Q: The target is a rubrerythrin diiron-binding domain-containing protein from an Elusimicrobiota bacterium, possibly just one domain of it, and the design is a 65-residue minibinder.

Target sequence: MPPTTGAPLTCRISDRYPHMDPKQLIQQLVNEESGDVSLYAREAELFARKIVDGRRIAETFSRFSAEEASHLKVLSAIAGGDVSIKRREIGVGSSLTLALKVHEERESDSIRLYNDLSASLEDQAHKIMLKGVIDQEKSHLETIRKYLKAIRASKREE

Starting binder: NKYMDRFFNKAVQYIKDTKVEKGLSDKLANKFISKLESAMRKSKTLRQLRLRVLDVFQQFKRALQ

Backbone model:
């Protein structure tokens, strides 16, 4: 009698991502976006008070917060309204440079996840809406990188 | 804004492609293309445009049912 295979056809953690349930991916993005809404808004308030001539970056972060919130509407539409908005409080640090580096990484990660979500969907209208979200995330990333470059150029004053 | 133009052009192309795929009338397709053109004219930012286009696409989907 031949043995049964040594393992059933098993779900490995690494197997979730090439054929990942789009709902799980949507929920992860919802969690990240709602975190970013709060984080950008709170940083905008802090940096308006704590950074010399900080009004411009505060306006930028406030705008980014509103834009991240609009991404939640797209995710909800794709999911048919079946998403849970849960977010943990994210601590706000007072370092502008550190905040920008964190956001550079988060925006880059979000772009990758949105591309993965788009690739997992068949509805072309949804893919187009996600392309608009990705383009906006890319615009955020460009702006963040410009600030980081400017800070490095003037780094004698911190 | 390069992202607004790119997004708008993709949205219009989706209506045109759907017209061909589903055999829609010129009148129906042009109605929704005009709604997209209005959305583009009314929007100053990519965020505004995306939200207006989402609404147009939801209307379009309902019109196809």
């Amino acid at each position: 009698m031949p043995p049964t295979t040594g393992a059933p056809l098993t779900c490995r953690i690494s197997d979730r991502y090439p054929h990942m349930d789009p709902k799980q991916l949507i929920q992860q993005l919802v969690n990240e976006e709602s975190g970013d809404v709060s984080l950008y808004a709170r940083e905008a308030e802090l940096f308006a008070r704590k950074i010399v001539d900080g009004r411009r970056i505060a306006e930028t972060f406030s705008r980014f917060s509103a834009e991240e919130a609009s991404h939640l509407k797209v995710l909800s539409a794709i999911a048919g309204g079946d998403v849970s908005i849960k977010r943990r409080e994210i601590g706000v640090g007072s370092s502008l440079t550190l905040a920008l580096k964190v956001h550079e990484e988060r925006e880059s990660d979000s772009i990758r996840l949105y591309n993965d979500l788009s690739a997992s969907l068949e509805d072309q209208a949804h893919k187009i809406m996600l392309k608009g979200v990705i383009d906006q995330e890319k615009s955020h990333l460009e702006t963040i990188r410009k600030y980081l470059k400017a800070i490095r150029a003037s780094k004698r004053e911190e | 804004n390069k992202y607004m133009d790119r997004f708008f052009n993709k949205a219009v192309q989706y209506i045109k492609d759907t017209k061909v795929e589903k055999g829609l009338s010129d009148k129906l397709a042009n109605k929704f293309i005009s709604k997209l053109e209005s959305a583009m004219r009314k929007s100053k930012t990519l965020r505004q445009l995306r939200l207006r286009v989402l609404d147009v696409f939801q209307q379009f989907k309902r019109a196809l049912q």

Where is the site?

A: It is mostly helical, spanning target residues Ala66 to Ala77 and Asp123 to Glu142, and the binder meets it with its first and third helices. All structures and binding changes here are computed, not measured. Each design is compared with the best so far, the incumbent, initially the starting binder.

Q: Imagine a design differing only by Lys10 to Arg, in the binder's first helix. How does its affinity compare?

A: Predicted affinity is much higher, and this becomes the incumbent. Lysine rests against target Lys131. Arginine keeps that contact, despite the like charge, and adds packing on Ile128 and a salt bridge to Asp135. Its longer reach probably helps, and binder Arg6 also loses its proximity to Lys131.

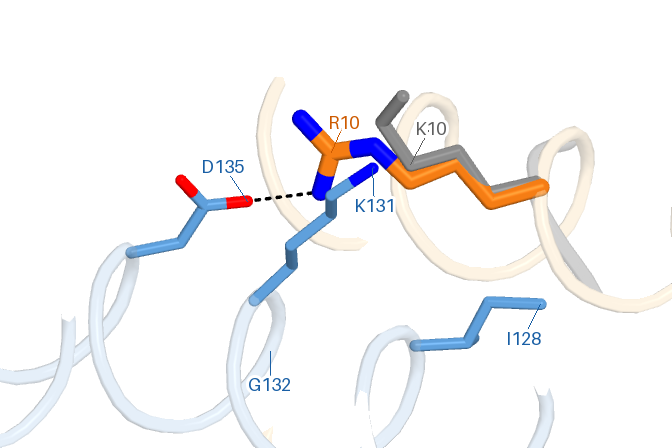
Lys10 to Arg beside target Ile128, Lys131, Gly132 and Asp135, with the old side chain gray, the new one orange and target residues blue. The close-ups each come from a single predicted structure, whose polar contacts are dashed; only those that persist from model to model count as bonds in the text.

Q: Rank Phe57 to Tyr, in the third helix, against the incumbent. Which binds more strongly?

A: The incumbent, by a wide predicted margin. Phe57 sits on target Ala125, Ile128 and Met129, whereas the variant has no reliable docked position. That nonpolar patch may offer neither room nor a partner for a hydroxyl.

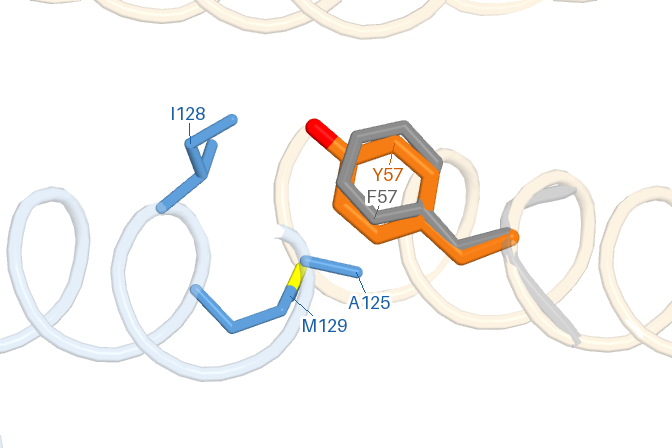
Phe57 to Tyr, laid onto the incumbent's pose, with target Ala125, Ile128 and Met129.

Q: Is the binder improved by Phe7 to Tyr with Arg10 back to Lys, both in the first helix?

A: It appears not; predicted binding worsens. Tyr7 keeps phenylalanine's contacts with target Ile128 and Gly132 but loses Met129, while Lys10 gives up Ile128 and the Asp135 salt bridge. Undoing the arginine could explain the decline, so tyrosine's own effect is unclear.

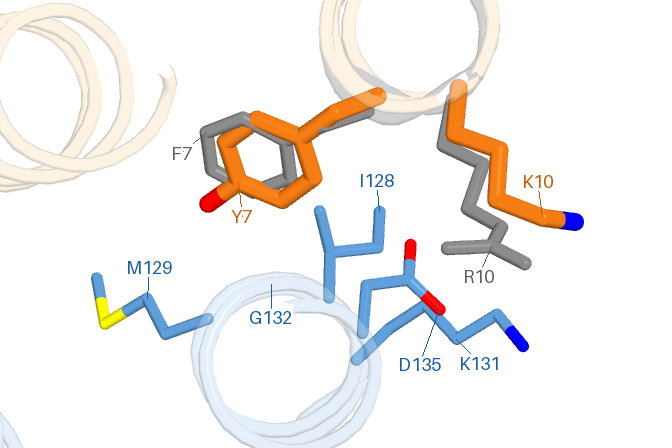
Phe7 to Tyr and Arg10 to Lys, with target Ile128, Met129, Lys131, Gly132 and Asp135.

Q: Following Lys2 to Tyr and Arg47 to Lys, how does the binder compare?

A: It is predicted to bind comparably, and the incumbent stays. Near the binder's tip, neither Lys2 nor Tyr2 holds a steady target contact. In the third helix, Lys47 lies against target Glu67 and Ser70 as arginine does, keeping a positive charge beside the acid.

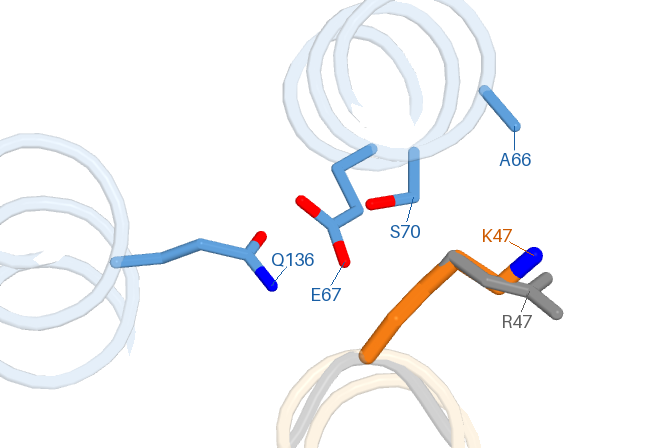
Arg47 to Lys, with target Ala66, Glu67, Ser70 and Gln136.

Q: Does Phe7 to Val hurt binding?

A: Yes, severely in the prediction. The phenyl ring covers target Ile128, Met129 and Gly132, and with valine no convincing complex emerges. Glycine has no side chain, so the binder presumably must supply the bulk here, and valine is too short.

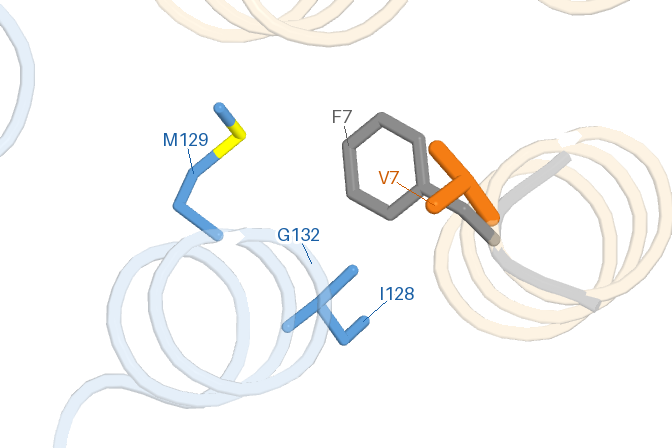
Phe7 to Val, overlaid on the incumbent's pose, with target Ile128, Met129 and Gly132.

Q: Suppose the only edit is Arg47 to Tyr. What happens to affinity?

A: Computed affinity is far lower. Tyrosine keeps target Ser70 but loses Glu67, and binder Tyr14, Arg50 and Leu51 each shed some packing. Given the earlier result with lysine, a flexible, positive side chain seems to suit this spot.

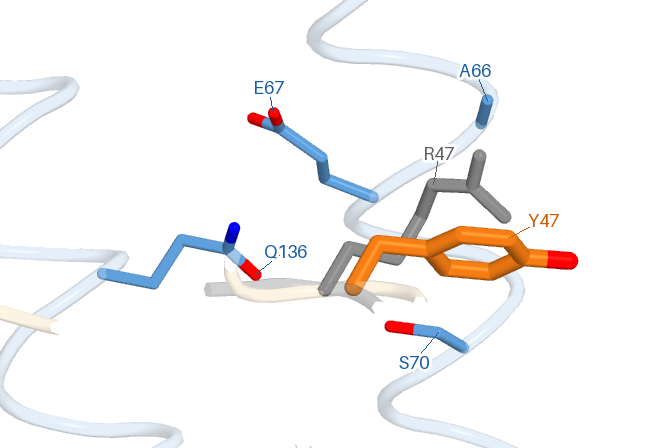
Arg47 to Tyr, with target Ala66, Glu67, Ser70 and Gln136.

Q: Which ranks higher, the incumbent or Tyr3 to Phe, early in the first helix?

A: The incumbent is predicted to bind far more strongly. Tyr3 rests on target Asp135 and hydrogen-bonds to Glu142. Phenylalanine touches Asp135 and Ser139 but cannot make that bond, and binder Arg10 loses its salt bridge to Asp135. The hydroxyl likely suits this polar end of the site.

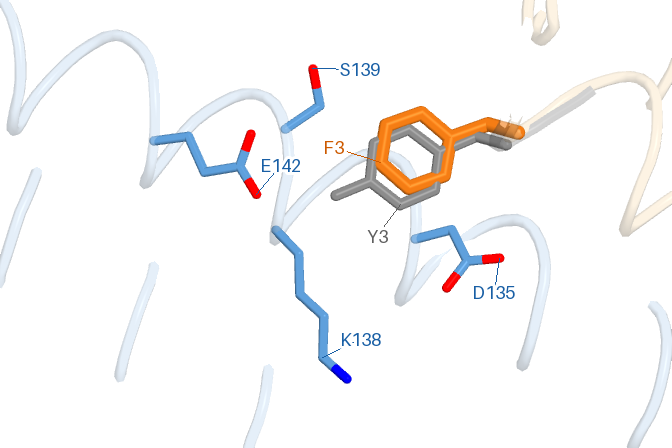
Tyr3 to Phe, with target Asp135, Lys138, Ser139 and Glu142.

Q: Does Tyr14 to Val, further along that helix, improve the binder?

A: It appears not; modelled binding falls sharply. Tyr14 spreads over target Gln124, Ala125 and Ile128, a span valine probably cannot cover. The variant's placement is too uncertain to assign contacts.

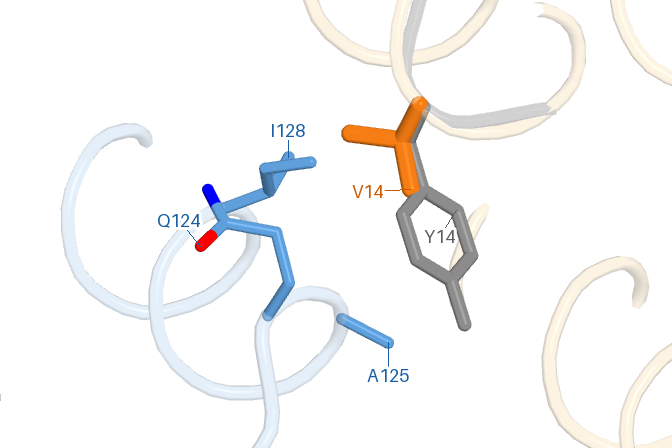
Tyr14 to Val, laid onto the incumbent's pose, with target Gln124, Ala125 and Ile128.

Q: After Tyr3 to Trp and Leu54 to Val, how does the binder fare?

A: It is expected to bind much worse, with no dependable pose. Tryptophan removes the hydroxyl that bonds to target Glu142, and valine shortens a third-helix side chain that reaches Ala77 and Met129. Either or both could be responsible.

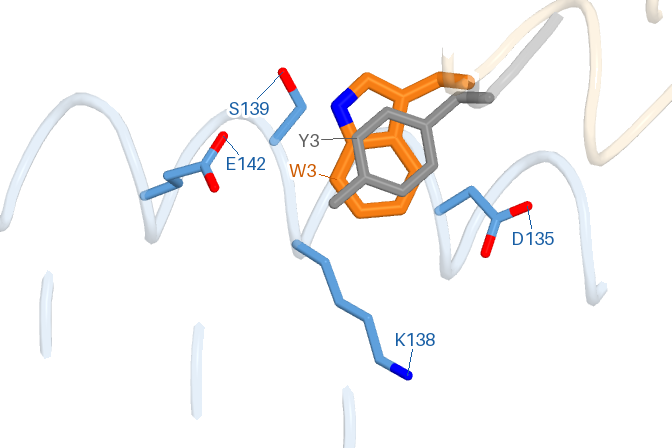
Tyr3 to Trp, with target Asp135, Lys138, Ser139 and Glu142.

Q: Is binding harmed by Phe7 to Thr?

A: Yes, the predicted loss is large, and the binder has no clear placement. Threonine is about as small as valine and more polar, so it seems a poor substitute for a ring over target Ile128, Met129 and Gly132.

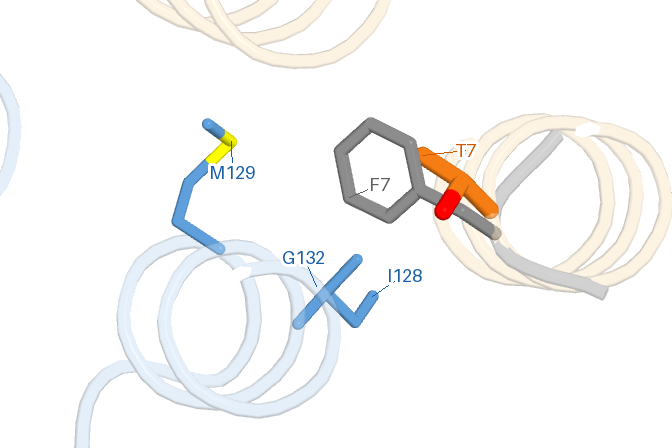
Phe7 to Thr, overlaid on the incumbent's pose, with target Ile128, Met129 and Gly132.

Q: Picture a design with Asp5 to Glu and Phe7 to Trp. How does its affinity compare?

A: Predicted affinity is higher, and both edits enter the incumbent. Trp7 keeps the phenylalanine's contacts, adds target Lys131 and hydrogen-bonds to the Ile128 backbone, as an indole can and a phenyl cannot. Position 5 has no steady target contact either way, so tryptophan is the likelier cause, though it is not tested alone. The gain comes despite losing the bond from binder Tyr3 to Glu142 and the salt bridge from binder Arg6 to Asp135.

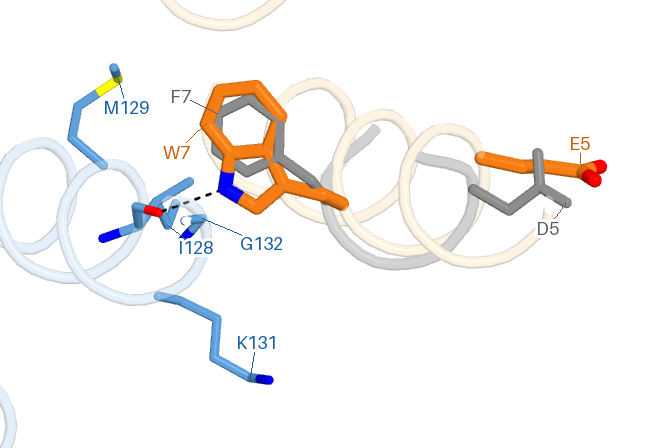
Phe7 to Trp, accompanied by Asp5 to Glu, with target Ile128, Met129, Lys131 and Gly132.

Q: Set Leu54 to Ile against the incumbent. Which is stronger?

A: The incumbent, and by a lot in the prediction. Leu54 now nestles among target Lys73, Val74, Ala77 and Met129, while the variant yields no trustworthy pose. The two side chains are equal in size, so shape probably matters: isoleucine branches next to the backbone, which may disturb the fit or the helix.

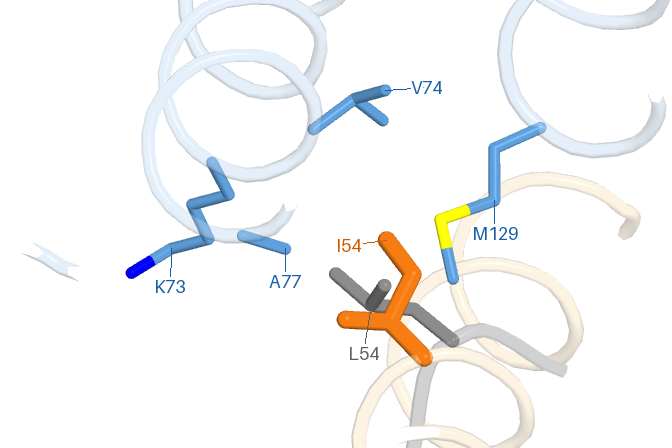
Leu54 to Ile, with target Lys73, Val74, Ala77 and Met129.

Q: Is Leu46 to Phe, in the third helix, an improvement?

A: It appears so; predicted binding strengthens, and the edit is carried forward. Leucine touches only target Gln136, whereas phenylalanine also covers Gly132 and Asp135, plausibly because a flat ring fits the space beside glycine. Binder Tyr3 regains its bond to Glu142, while Arg50 trades packing on Ser70, His71 and Val74 for Gly132.

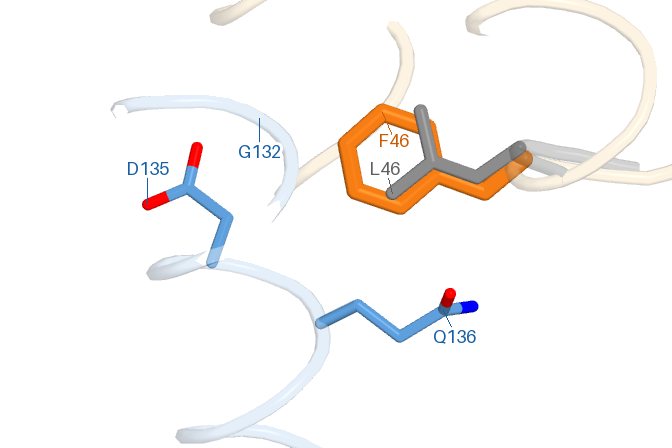
Leu46 to Phe, with target Gly132, Asp135 and Gln136.

Q: Following Phe46 to Met and Val53 to Ala, where does the binder stand?

A: Its computed binding is much worse, and its docking is uncertain. Methionine removes the ring from target Gly132, Asp135 and Gln136. Val53, also in the third helix, only grazes Met129, but may support the binder's own fold, so neither edit can be singled out.

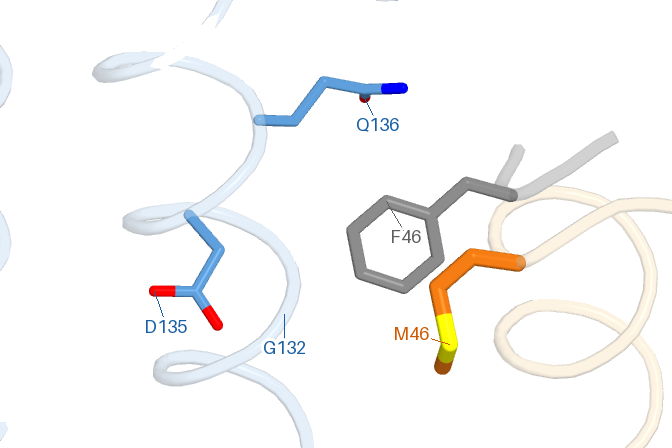
Phe46 to Met, with target Gly132, Asp135 and Gln136.

Q: Do Tyr3 to Phe and Tyr14 to Asp hurt binding?

A: Yes, predicted binding drops steeply, leaving no credible pose. Phe3 again lacks the hydroxyl for target Glu142, and Asp14 puts a short, charged group where a ring meets Gln124, Ala125 and Ile128. Both positions are sensitive to earlier single edits, so both may contribute.

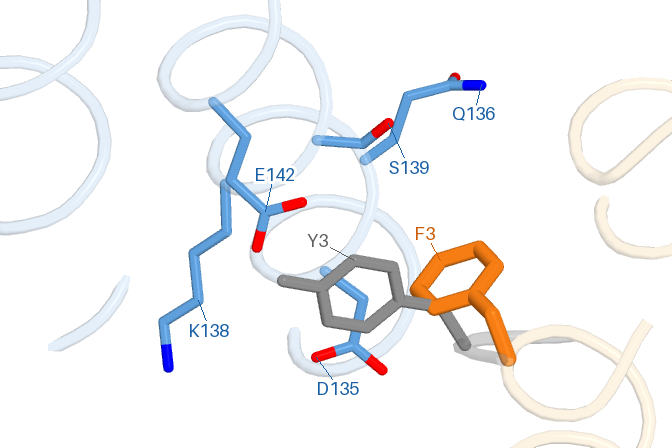
Tyr3 to Phe, laid onto the incumbent's pose, with target Asp135, Gln136, Lys138, Ser139 and Glu142.

Q: Imagine changing only Leu51 to Val, in the third helix. How does affinity compare?

A: Predicted affinity is roughly unchanged, and the incumbent stays. Leucine leans on target Ser70 and Lys73, which valine merely brushes. Binder Leu54 picks up Lys73, perhaps compensating, while Arg10 slips off Lys131.

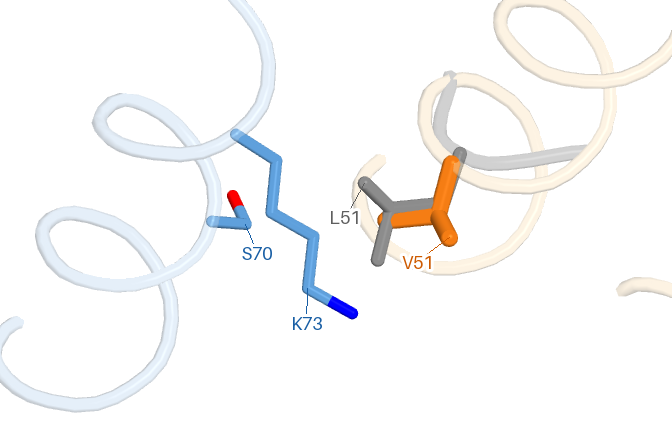
Leu51 to Val, with target Ser70 and Lys73.

Q: Rank Arg50 to Ala with Leu54 to Glu against the incumbent. Which binds more strongly?

A: The prediction heavily favors the incumbent, and the variant cannot be placed reliably. Alanine removes a third-helix side chain that lies against target Gly132 and hydrogen-bonds to Gln136. Glutamate brings charge to nonpolar Val74, Ala77 and Met129. Both look costly, but their effects are not separated.

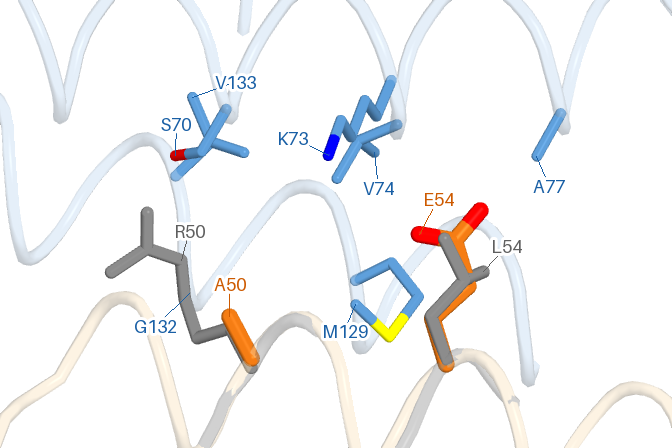
Arg50 to Ala and Leu54 to Glu, overlaid on the incumbent's pose, with target Ser70, Lys73, Val74, Ala77, Met129, Gly132 and Val133.

Q: Which design is best overall?

A: The one carrying Asp5 to Glu, Phe7 to Trp, Lys10 to Arg and Leu46 to Phe. It is predicted to bind far better than the start, with a confidently modelled interface.

Final binder: NKYMERWFNRAVQYIKDTKVEKGLSDKLANKFISKLESAMRKSKTFRQLRLRVLDVFQQFKRALQ

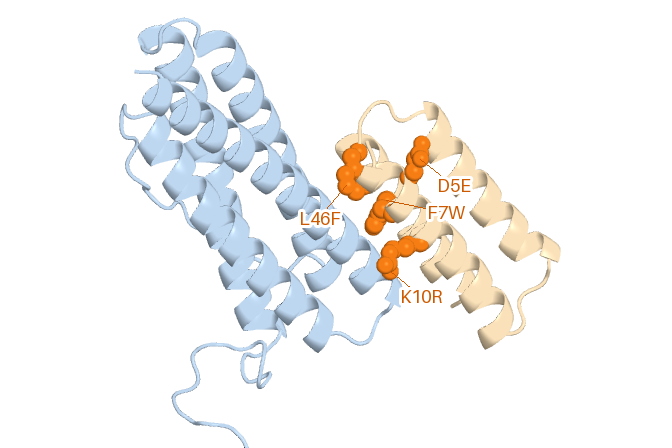
The final complex, with the target pale blue, the binder pale orange and side chains that differ from the start as orange spheres.

Q: What does this target want from a binder?

A: The predictions favor broad rings over the target's stretch from Ala125 to Gln136: tryptophan at binder position 7, tyrosine at 14, and phenylalanine at 46 and 57. Leucine suits position 54, against target Val74, Ala77 and Met129.

Around that core, they favor tyrosine at 3, near target Glu142, and arginine or lysine at 47, beside Glu67. Arginine is preferred at 10, although its salt bridge to Asp135 is absent from the final model. Arg50 bonds to target Gln136 but is never edited alone. Binder positions 2 and 51 look more forgiving.

The predictions argue against small side chains at 7 and 14, isoleucine at 54, tyrosine at 47 or 57, and removing the hydroxyl at 3.